User: The target is the AP2/ERF and B3 domain-containing transcription repressor TEM1: SSSVVLDSENGVETESRKLPSSKYKGVVPQPNGRWGAQIYEKHQRVWLGTFNEEEEAASSYDIAVRRFRGRDAVTNFKSQVDGNDAESAFLDAHSKAEIVDMLRKHTYADEFEQSRRKFVNG

The starting antibody Fv, numbered sequentially along each chain, is: VH: QVQLVQSGSELKKPGASVKVSCKASGYTFTSYGMHWVRQAPGQGLEWMGWINTYTGGTTYADDFKGRFVFSLDTSVSTAYLQISSLKAEDTAVYYCARSGRRNSYFYYWGQGTLVTVSS VL: DIVMTQSPLSLPVTPGEPASISCKSSQSLLNLNPKFTPLAWYLQKPGQSPQLLIYWASKRYSGVPDRFSGSGSGTDFTLKISRVEAEDVGVYYCKQNKKNHAFGQGTKLEIK

Predicted structure:
Amino acid sequence: SSSVVLDSENGVETESRKLPSSKYKGVVPQPNGRWGAQIYEKHQRVWLGTFNEEEEAASSYDIAVRRFRGRDAVTNFKSQVDGNDAESAFLDAHSKAEIVDMLRKHTYADEFEQSRRKFVNG
Amino acid sequence: QVQLVQSGSELKKPGASVKVSCKASGYTFTSYGMHWVRQAPGQGLEWMGWINTYTGGTTYADDFKGRFVFSLDTSVSTAYLQISSLKAEDTAVYYCARSGRRNSYFYYWGQGTLVTVSS
Amino acid sequence: DIVMTQSPLSLPVTPGEPASISCKSSQSLLNLNPKFTPLAWYLQKPGQSPQLLIYWASKRYSGVPDRFSGSGSGTDFTLKISRVEAEDVGVYYCKQNKKNHAFGQGTKLEIK
Repeated sequence: SSSVVLDSENGVETESRKLPSSKYKGVVPQPNGRWGAQIYEKHQRVWLGTFNEEEEAASSYDIAVRRFRGRDAVTNFKSQVDGNDAESAFLDAHSKAEIVDMLRKHTYADEFEQSRRKFVNG
Repeated sequence: QVQLVQSGSELKKPGASVKVSCKASGYTFTSYGMHWVRQAPGQGLEWMGWINTYTGGTTYADDFKGRFVFSLDTSVSTAYLQISSLKAEDTAVYYCARSGRRNSYFYYWGQGTLVTVSS
Repeated sequence: DIVMTQSPLSLPVTPGEPASISCKSSQSLLNLNPKFTPLAWYLQKPGQSPQLLIYWASKRYSGVPDRFSGSGSGTDFTLKISRVEAEDVGVYYCKQNKKNHAFGQGTKLEIK
């Protein structure tokens, strides 16, 4: 049978398994130390992917919430460079769907770095 | 108290098989992934892959796809490494290592199992 | 896969003096938040299993003395020991966990 991969569209429901909850907003536990990230928009869950580390899942949520809810979004971590930075410009240049896709495919960091290098180097 | 206790050393001839065990205690076995790491004599550490103790799914590093098989017996909280068609270059210490619940760092290691393959 | 290259491979040090070990990755270890860079350092003391020293490139694991420090980003990482003690003897490994896992070759630290 074609079993659904744990990190395809939705994470594993953990209510009956008593996996430890996360202290980070938007982060849900997955088996074997993996972590899911999600954000709600208009009462619908948007799955951001599954990650090997809790803090990576939390960072994924932070990226999504900045794109979805703007500069005043409540995030898990503070940026070293608040305000109008290169990442804010990158987020504004892409749709919500594009950002979510980058997070789910684990390509966001590489794409942002490529954009940042072009921006800095001219 | 978390412990990973591995089976004893093995002396094998080329072409034989070996099955190394790693028995876990002091924690919920299916909540943490199990990794295997090889160390040939006088050499460094090589990550071989891991097994998801909840799903049974395996991931092998490229150099270990083939003759190396990870498995579980969750009823006795034990992970296994089986090596078939043993070669002299398989001579090494094999470690099991447990990941953390929240990340992929190796906090707990077994004591290692020496497998010697010689004629 | 991502290859990790350490230098030096052998490091004789006089007790009380500093030591520095370099680790370079073949691909960038950037992830979503640089504070949580997927790079760790392990120490294998003679006759022992490895033990975790540093994770997130710079965060000391519980119980690790503050004379150990990690730094670096992208592809270039460094482990420093401000004042080497006899108990620090062993082989030091960096390891990435951005794409599966891979160790460096190891750096054997010895008292000269």

Model: All structures and binding effects here are model predictions, not experimental findings.

User: What does light-chain N31D do?

Model: Predicted affinity decreases, and the candidate has no reliable pose. Light-chain N31 grazes target E56 and A109, so an aspartate there may be repelled by the glutamate.

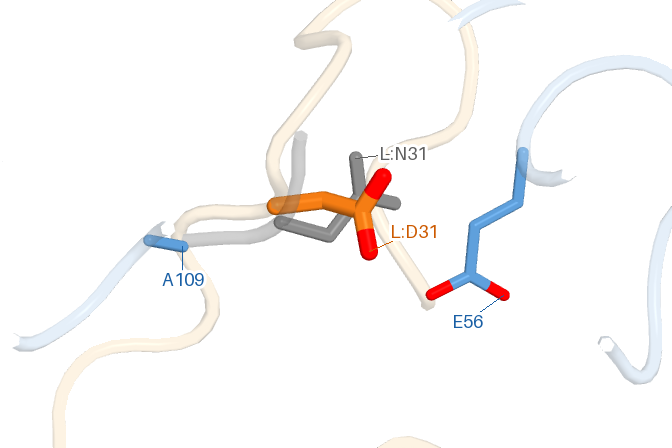
Light-chain N31D on the earlier pose near target E56 and A109, with the old side chain gray, the new orange and target residues blue. Only one of the repeated predictions is pictured each time, with dashes for its possible hydrogen bonds; the description keeps to bonds found in a majority of the models.

User: What about heavy-chain Y32F, N52M and Y54W together?

Model: Predicted affinity holds level, so the starting design remains the current lead. Heavy-chain F32 loses a faint contact with target N32, and M52 rests against that residue without the asparagine's hydrogen bond. The pose shifts, with heavy-chain W54 meeting target P20 where the tyrosine met P31. New contacts elsewhere may offset the losses.

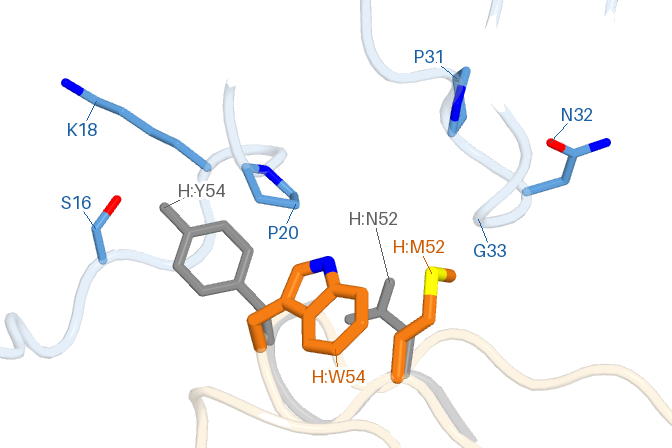
Heavy-chain Y54W and N52M near target P20, P31 and N32, with the old binder laid onto the new pose.

User: And heavy-chain T53V and N103Q with light-chain L32F?

Model: Predicted affinity is about the same, and none is kept. In a shifted pose, heavy-chain V53 loses threonine's hydrogen bonds to target N32, while Q103 bonds to that residue's backbone. Light-chain F32 occupies leucine's largely hydrophobic patch at target I63, L103 and Y108, also reaching F51 and H106.

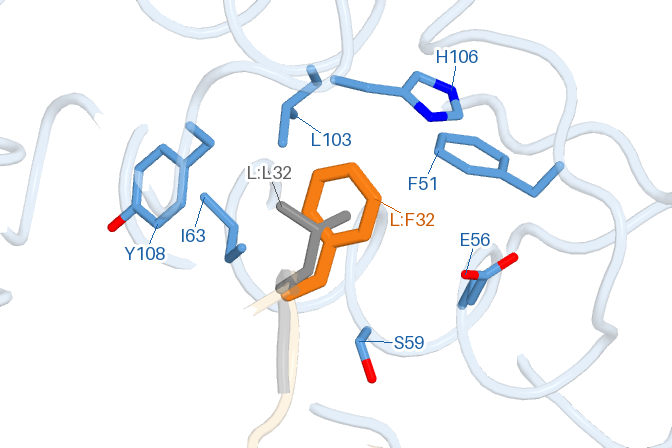
Light-chain L32F among target F51, I63, L103 and Y108.

User: How do heavy-chain R102Y and Y105R fare with light-chain F36D?

Model: Predicted affinity decreases sharply, with no dependable pose. The candidate gives up heavy-chain R102's salt bridge to target E54 and Y105's hydrogen bond to target E53. It also puts an acid where light-chain F36 lies against target E55 and F77. Poorer charge matching is plausible, but no single change can be blamed.

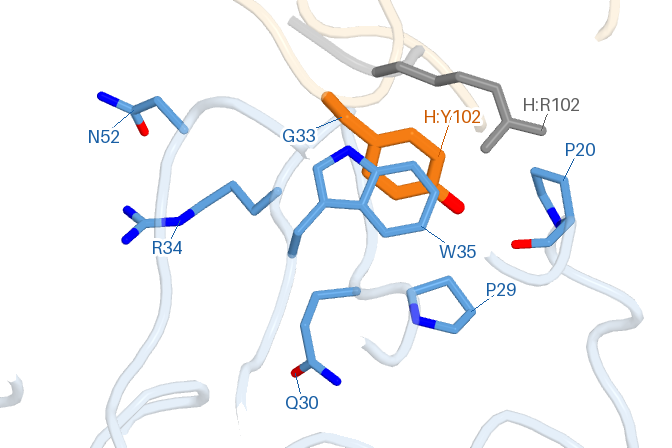
Heavy-chain R102Y on the earlier pose near target P20, R34 and W35.

User: What happens with light-chain L30F?

Model: This brings a decrease in predicted affinity. The leucine sits against target E113, and the bulkier ring may fit poorly there, though the new pose is too uncertain to tell.

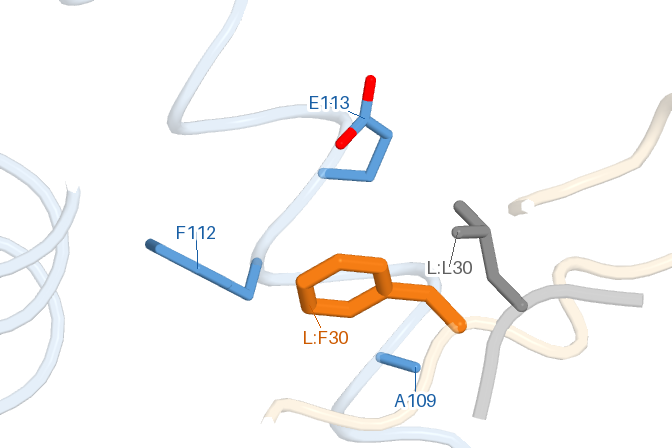
Light-chain L30F near target A109, F112 and E113.

User: What about light-chain K99N?

Model: Predicted affinity increases, making this the current lead. Neither lysine nor asparagine steadily touches the target from this CDR-L3 position, so contacts do not explain the gain.

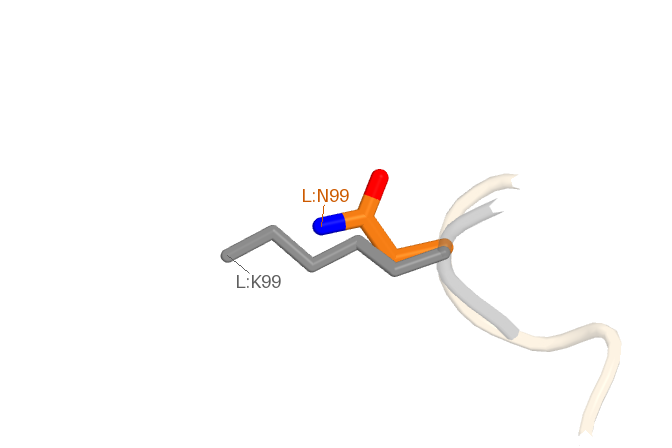
Light-chain K99N, with no target residue close enough to draw.

User: And light-chain H101N?

Model: There is a large decrease in predicted affinity, and the pose becomes unreliable. The histidine has no stable target contact. It might support the loop's shape, but that is conjecture.

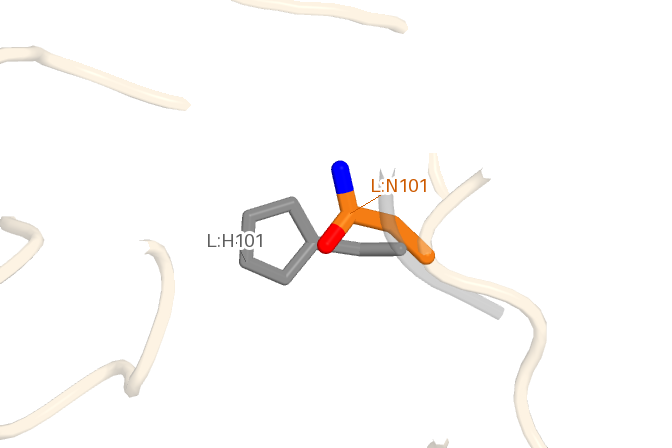
Light-chain H101N on the earlier pose, with no target residue close enough to draw.

User: What comes of heavy-chain T30R and Y105H with light-chain K98H?

Model: Predicted affinity decreases steeply, leaving no trustworthy pose. In the current lead, heavy-chain T30 hydrogen-bonds through its backbone to target N32, and Y105 brushes target E53. Light-chain K98 forms a salt bridge with target D110, which a mostly neutral histidine would probably lose, though that effect is not isolated.

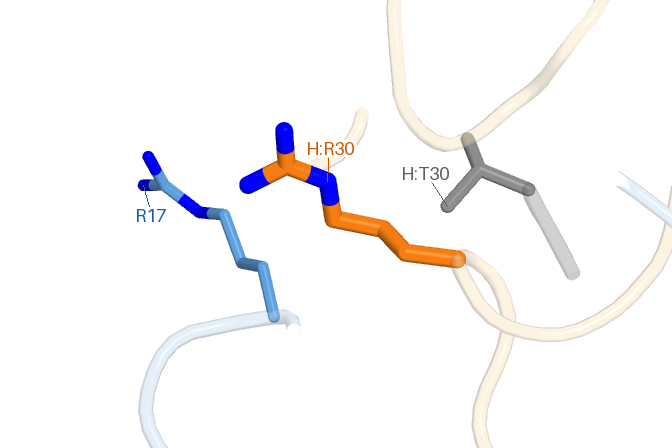
Heavy-chain T30R near target R17.

User: What about heavy-chain S31N with light-chain N31I and W56N?

Model: Together they greatly decrease predicted affinity, and no convincing pose emerges. Heavy-chain S31 and light-chain N31 touch the target only lightly, whereas light-chain W56 lies against target E55. Losing that broad ring may matter, but the other changes could also contribute.

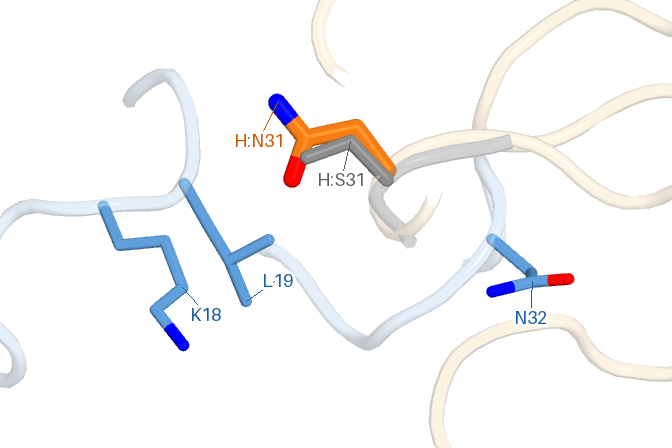
Heavy-chain S31N on the earlier pose near target K18, L19 and N32.

User: How does heavy-chain S99N compare?

Model: Predicted affinity is essentially unchanged, so serine stays. It skims target N32, and asparagine skims both N32 and G33. Heavy-chain W50 gains contact with target R34, without evident benefit.

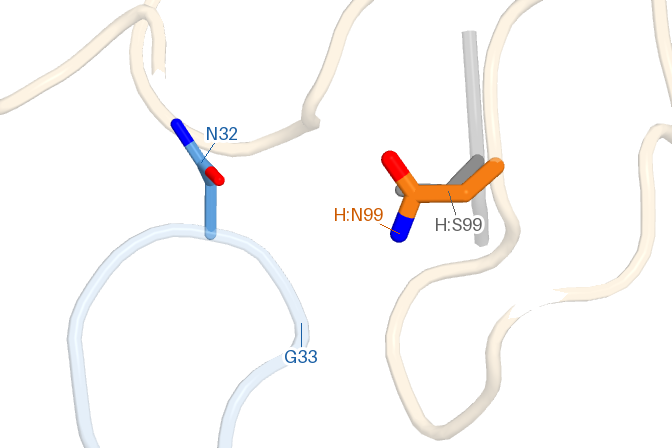
Heavy-chain S99N near target N32 and G33.

User: And heavy-chain R101Y?

Model: Predicted affinity decreases markedly, without a credible pose. The arginine rests against target P20. A stiff aromatic ring may suit this spot less than a flexible polar side chain.

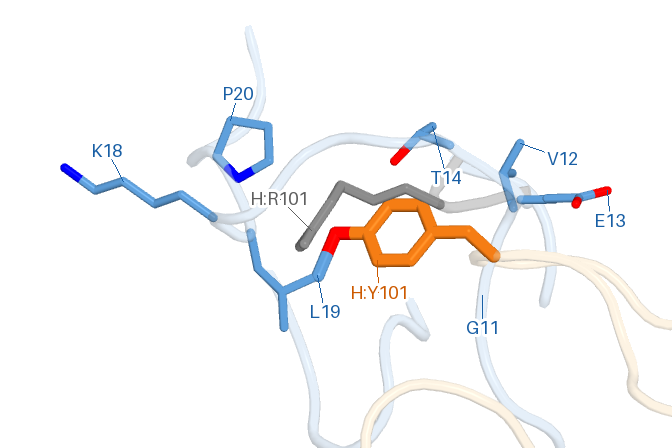
Heavy-chain R101Y near target K18, L19 and P20.

User: What does heavy-chain W50L do?

Model: It causes a large decrease in predicted affinity and leaves the pose uncertain. The tryptophan only grazes target N32 and R34, which hardly explains so much. Its bulk may brace the neighboring antibody loops.

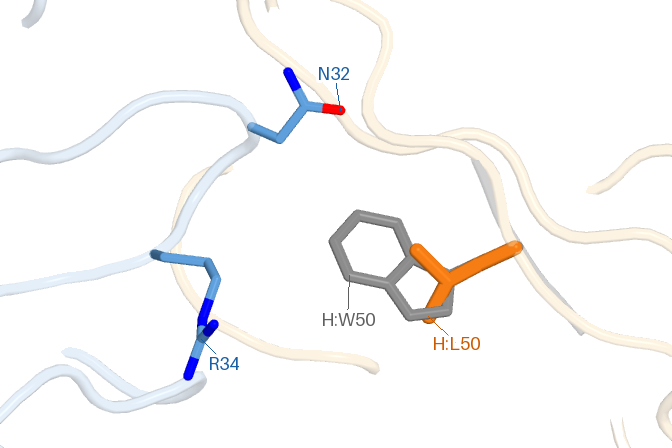
Heavy-chain W50L on the earlier pose near target N32 and R34.

User: What about heavy-chain N103H and Y105R with light-chain N31G?

Model: Predicted affinity increases, and all three join the current lead. Heavy-chain position 103 goes from faint contacts to backbone hydrogen bonds with target N32, G33 and N52. Heavy-chain R105 forms a salt bridge with target E53, which the tyrosine only brushed. Light-chain G31 still just skims target A109.

Heavy-chain R101 now pairs with target E54, and R102 moves from there to E55. Matching arginines to this acidic stretch plausibly helps, although credit belongs to the combination. Y105R also appears in an earlier losing candidate, so its partners seem to matter.

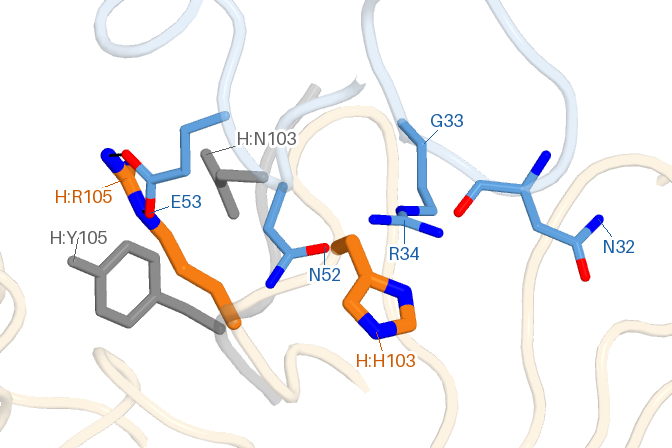
Heavy-chain N103H and Y105R near target N32, G33, R34, N52 and E53, with the old binder laid onto the new pose.

User: What happens with heavy-chain R101N?

Model: Predicted affinity barely moves, and arginine is retained. Asparagine keeps the backbone hydrogen bond to target W35 but loses the bond to S21 and the salt bridge to E54. Heavy-chain R102 takes over that bridge, which may compensate.

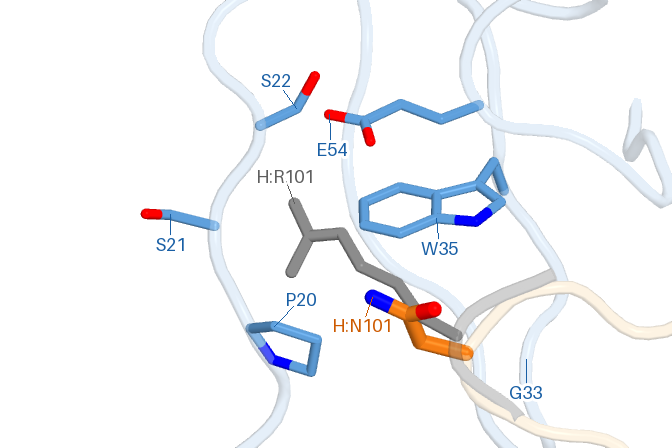
Heavy-chain R101N near target S21, W35 and E54.

User: And heavy-chain T28K?

Model: Predicted affinity stays about level, so the current lead stands. Threonine brushes target E15. Lysine also comes near target E13, T14 and R17, but forms no salt bridge, and heavy-chain G33 loses its hydrogen bond to target N32.

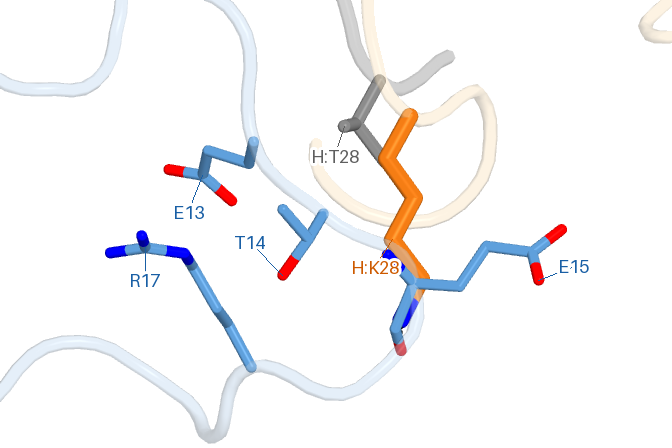
Heavy-chain T28K near target E13, T14, E15 and R17.

User: What about heavy-chain H103N?

Model: Predicted affinity increases, and this reversal becomes the current lead. Asparagine keeps the backbone hydrogen bonds to target G33 and N52 and the contact with R34. It trades histidine's bond to target N32 for a side-chain bond to target N52, perhaps a better fit. The earlier gain therefore does not appear to need histidine.

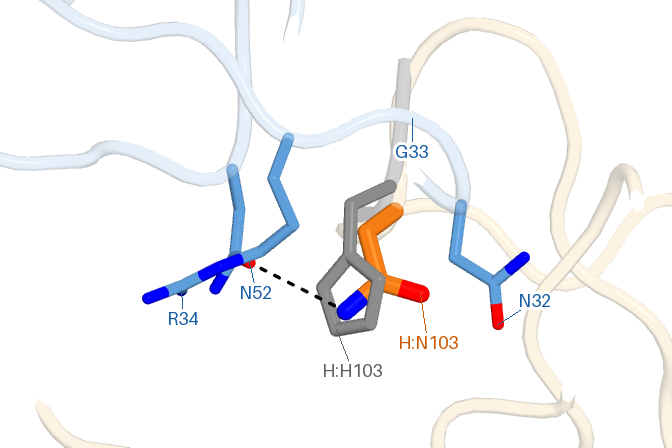
Heavy-chain H103N near target N32, G33, R34 and N52.

User: Which design is best overall?

Model: The current lead, carrying heavy-chain Y105R and light-chain N31G and K99N. It has a confidently modelled interface and a large increase in predicted affinity over the start.

Its sequence is: VH: QVQLVQSGSELKKPGASVKVSCKASGYTFTSYGMHWVRQAPGQGLEWMGWINTYTGGTTYADDFKGRFVFSLDTSVSTAYLQISSLKAEDTAVYYCARSGRRNSRFYYWGQGTLVTVSS VL: DIVMTQSPLSLPVTPGEPASISCKSSQSLLGLNPKFTPLAWYLQKPGQSPQLLIYWASKRYSGVPDRFSGSGSGTDFTLKISRVEAEDVGVYYCKQNKNNHAFGQGTKLEIK

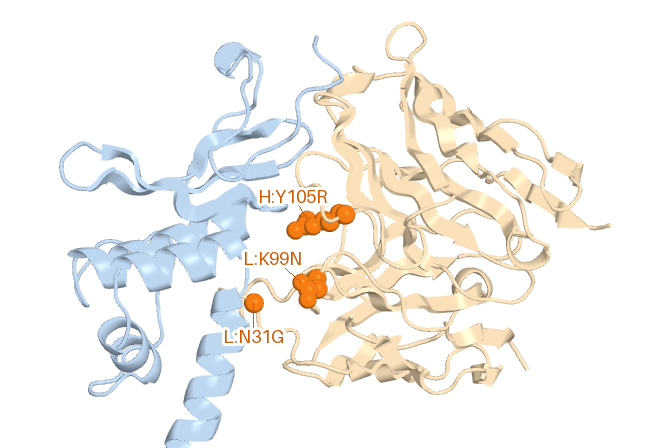
The final complex, with the target pale blue, the binder pale orange and side chains that differ from the start as orange spheres.

User: What does this target want from a binder?

Model: The predictions favor positive charge facing its acidic residues: heavy-chain R101, R102 and R105 against target E54, E55 and E53, and light-chain K98 against target D110. Heavy-chain position 101 also tolerates asparagine when R102 can cover E54.

They favor hydrogen bonding around target N32, G33 and N52, supplied by the heavy-chain CDR-H1 backbone, T53 and N103. Light-chain position 32 suits a hydrophobic side chain against target I63, L103 and Y108, while aromatic light-chain F36 and W56 cover target E55. Heavy-chain W50 and light-chain H101 are worth preserving despite modest or absent contacts, and asparagine is preferred to lysine at light-chain position 99.

The predictions disfavor an acid at light-chain position 31 and aromatic replacements for light-chain L30 or heavy-chain R101. Removing heavy-chain R102 or light-chain F36, W56 or K98 also looks risky, though that evidence comes only from combined changes.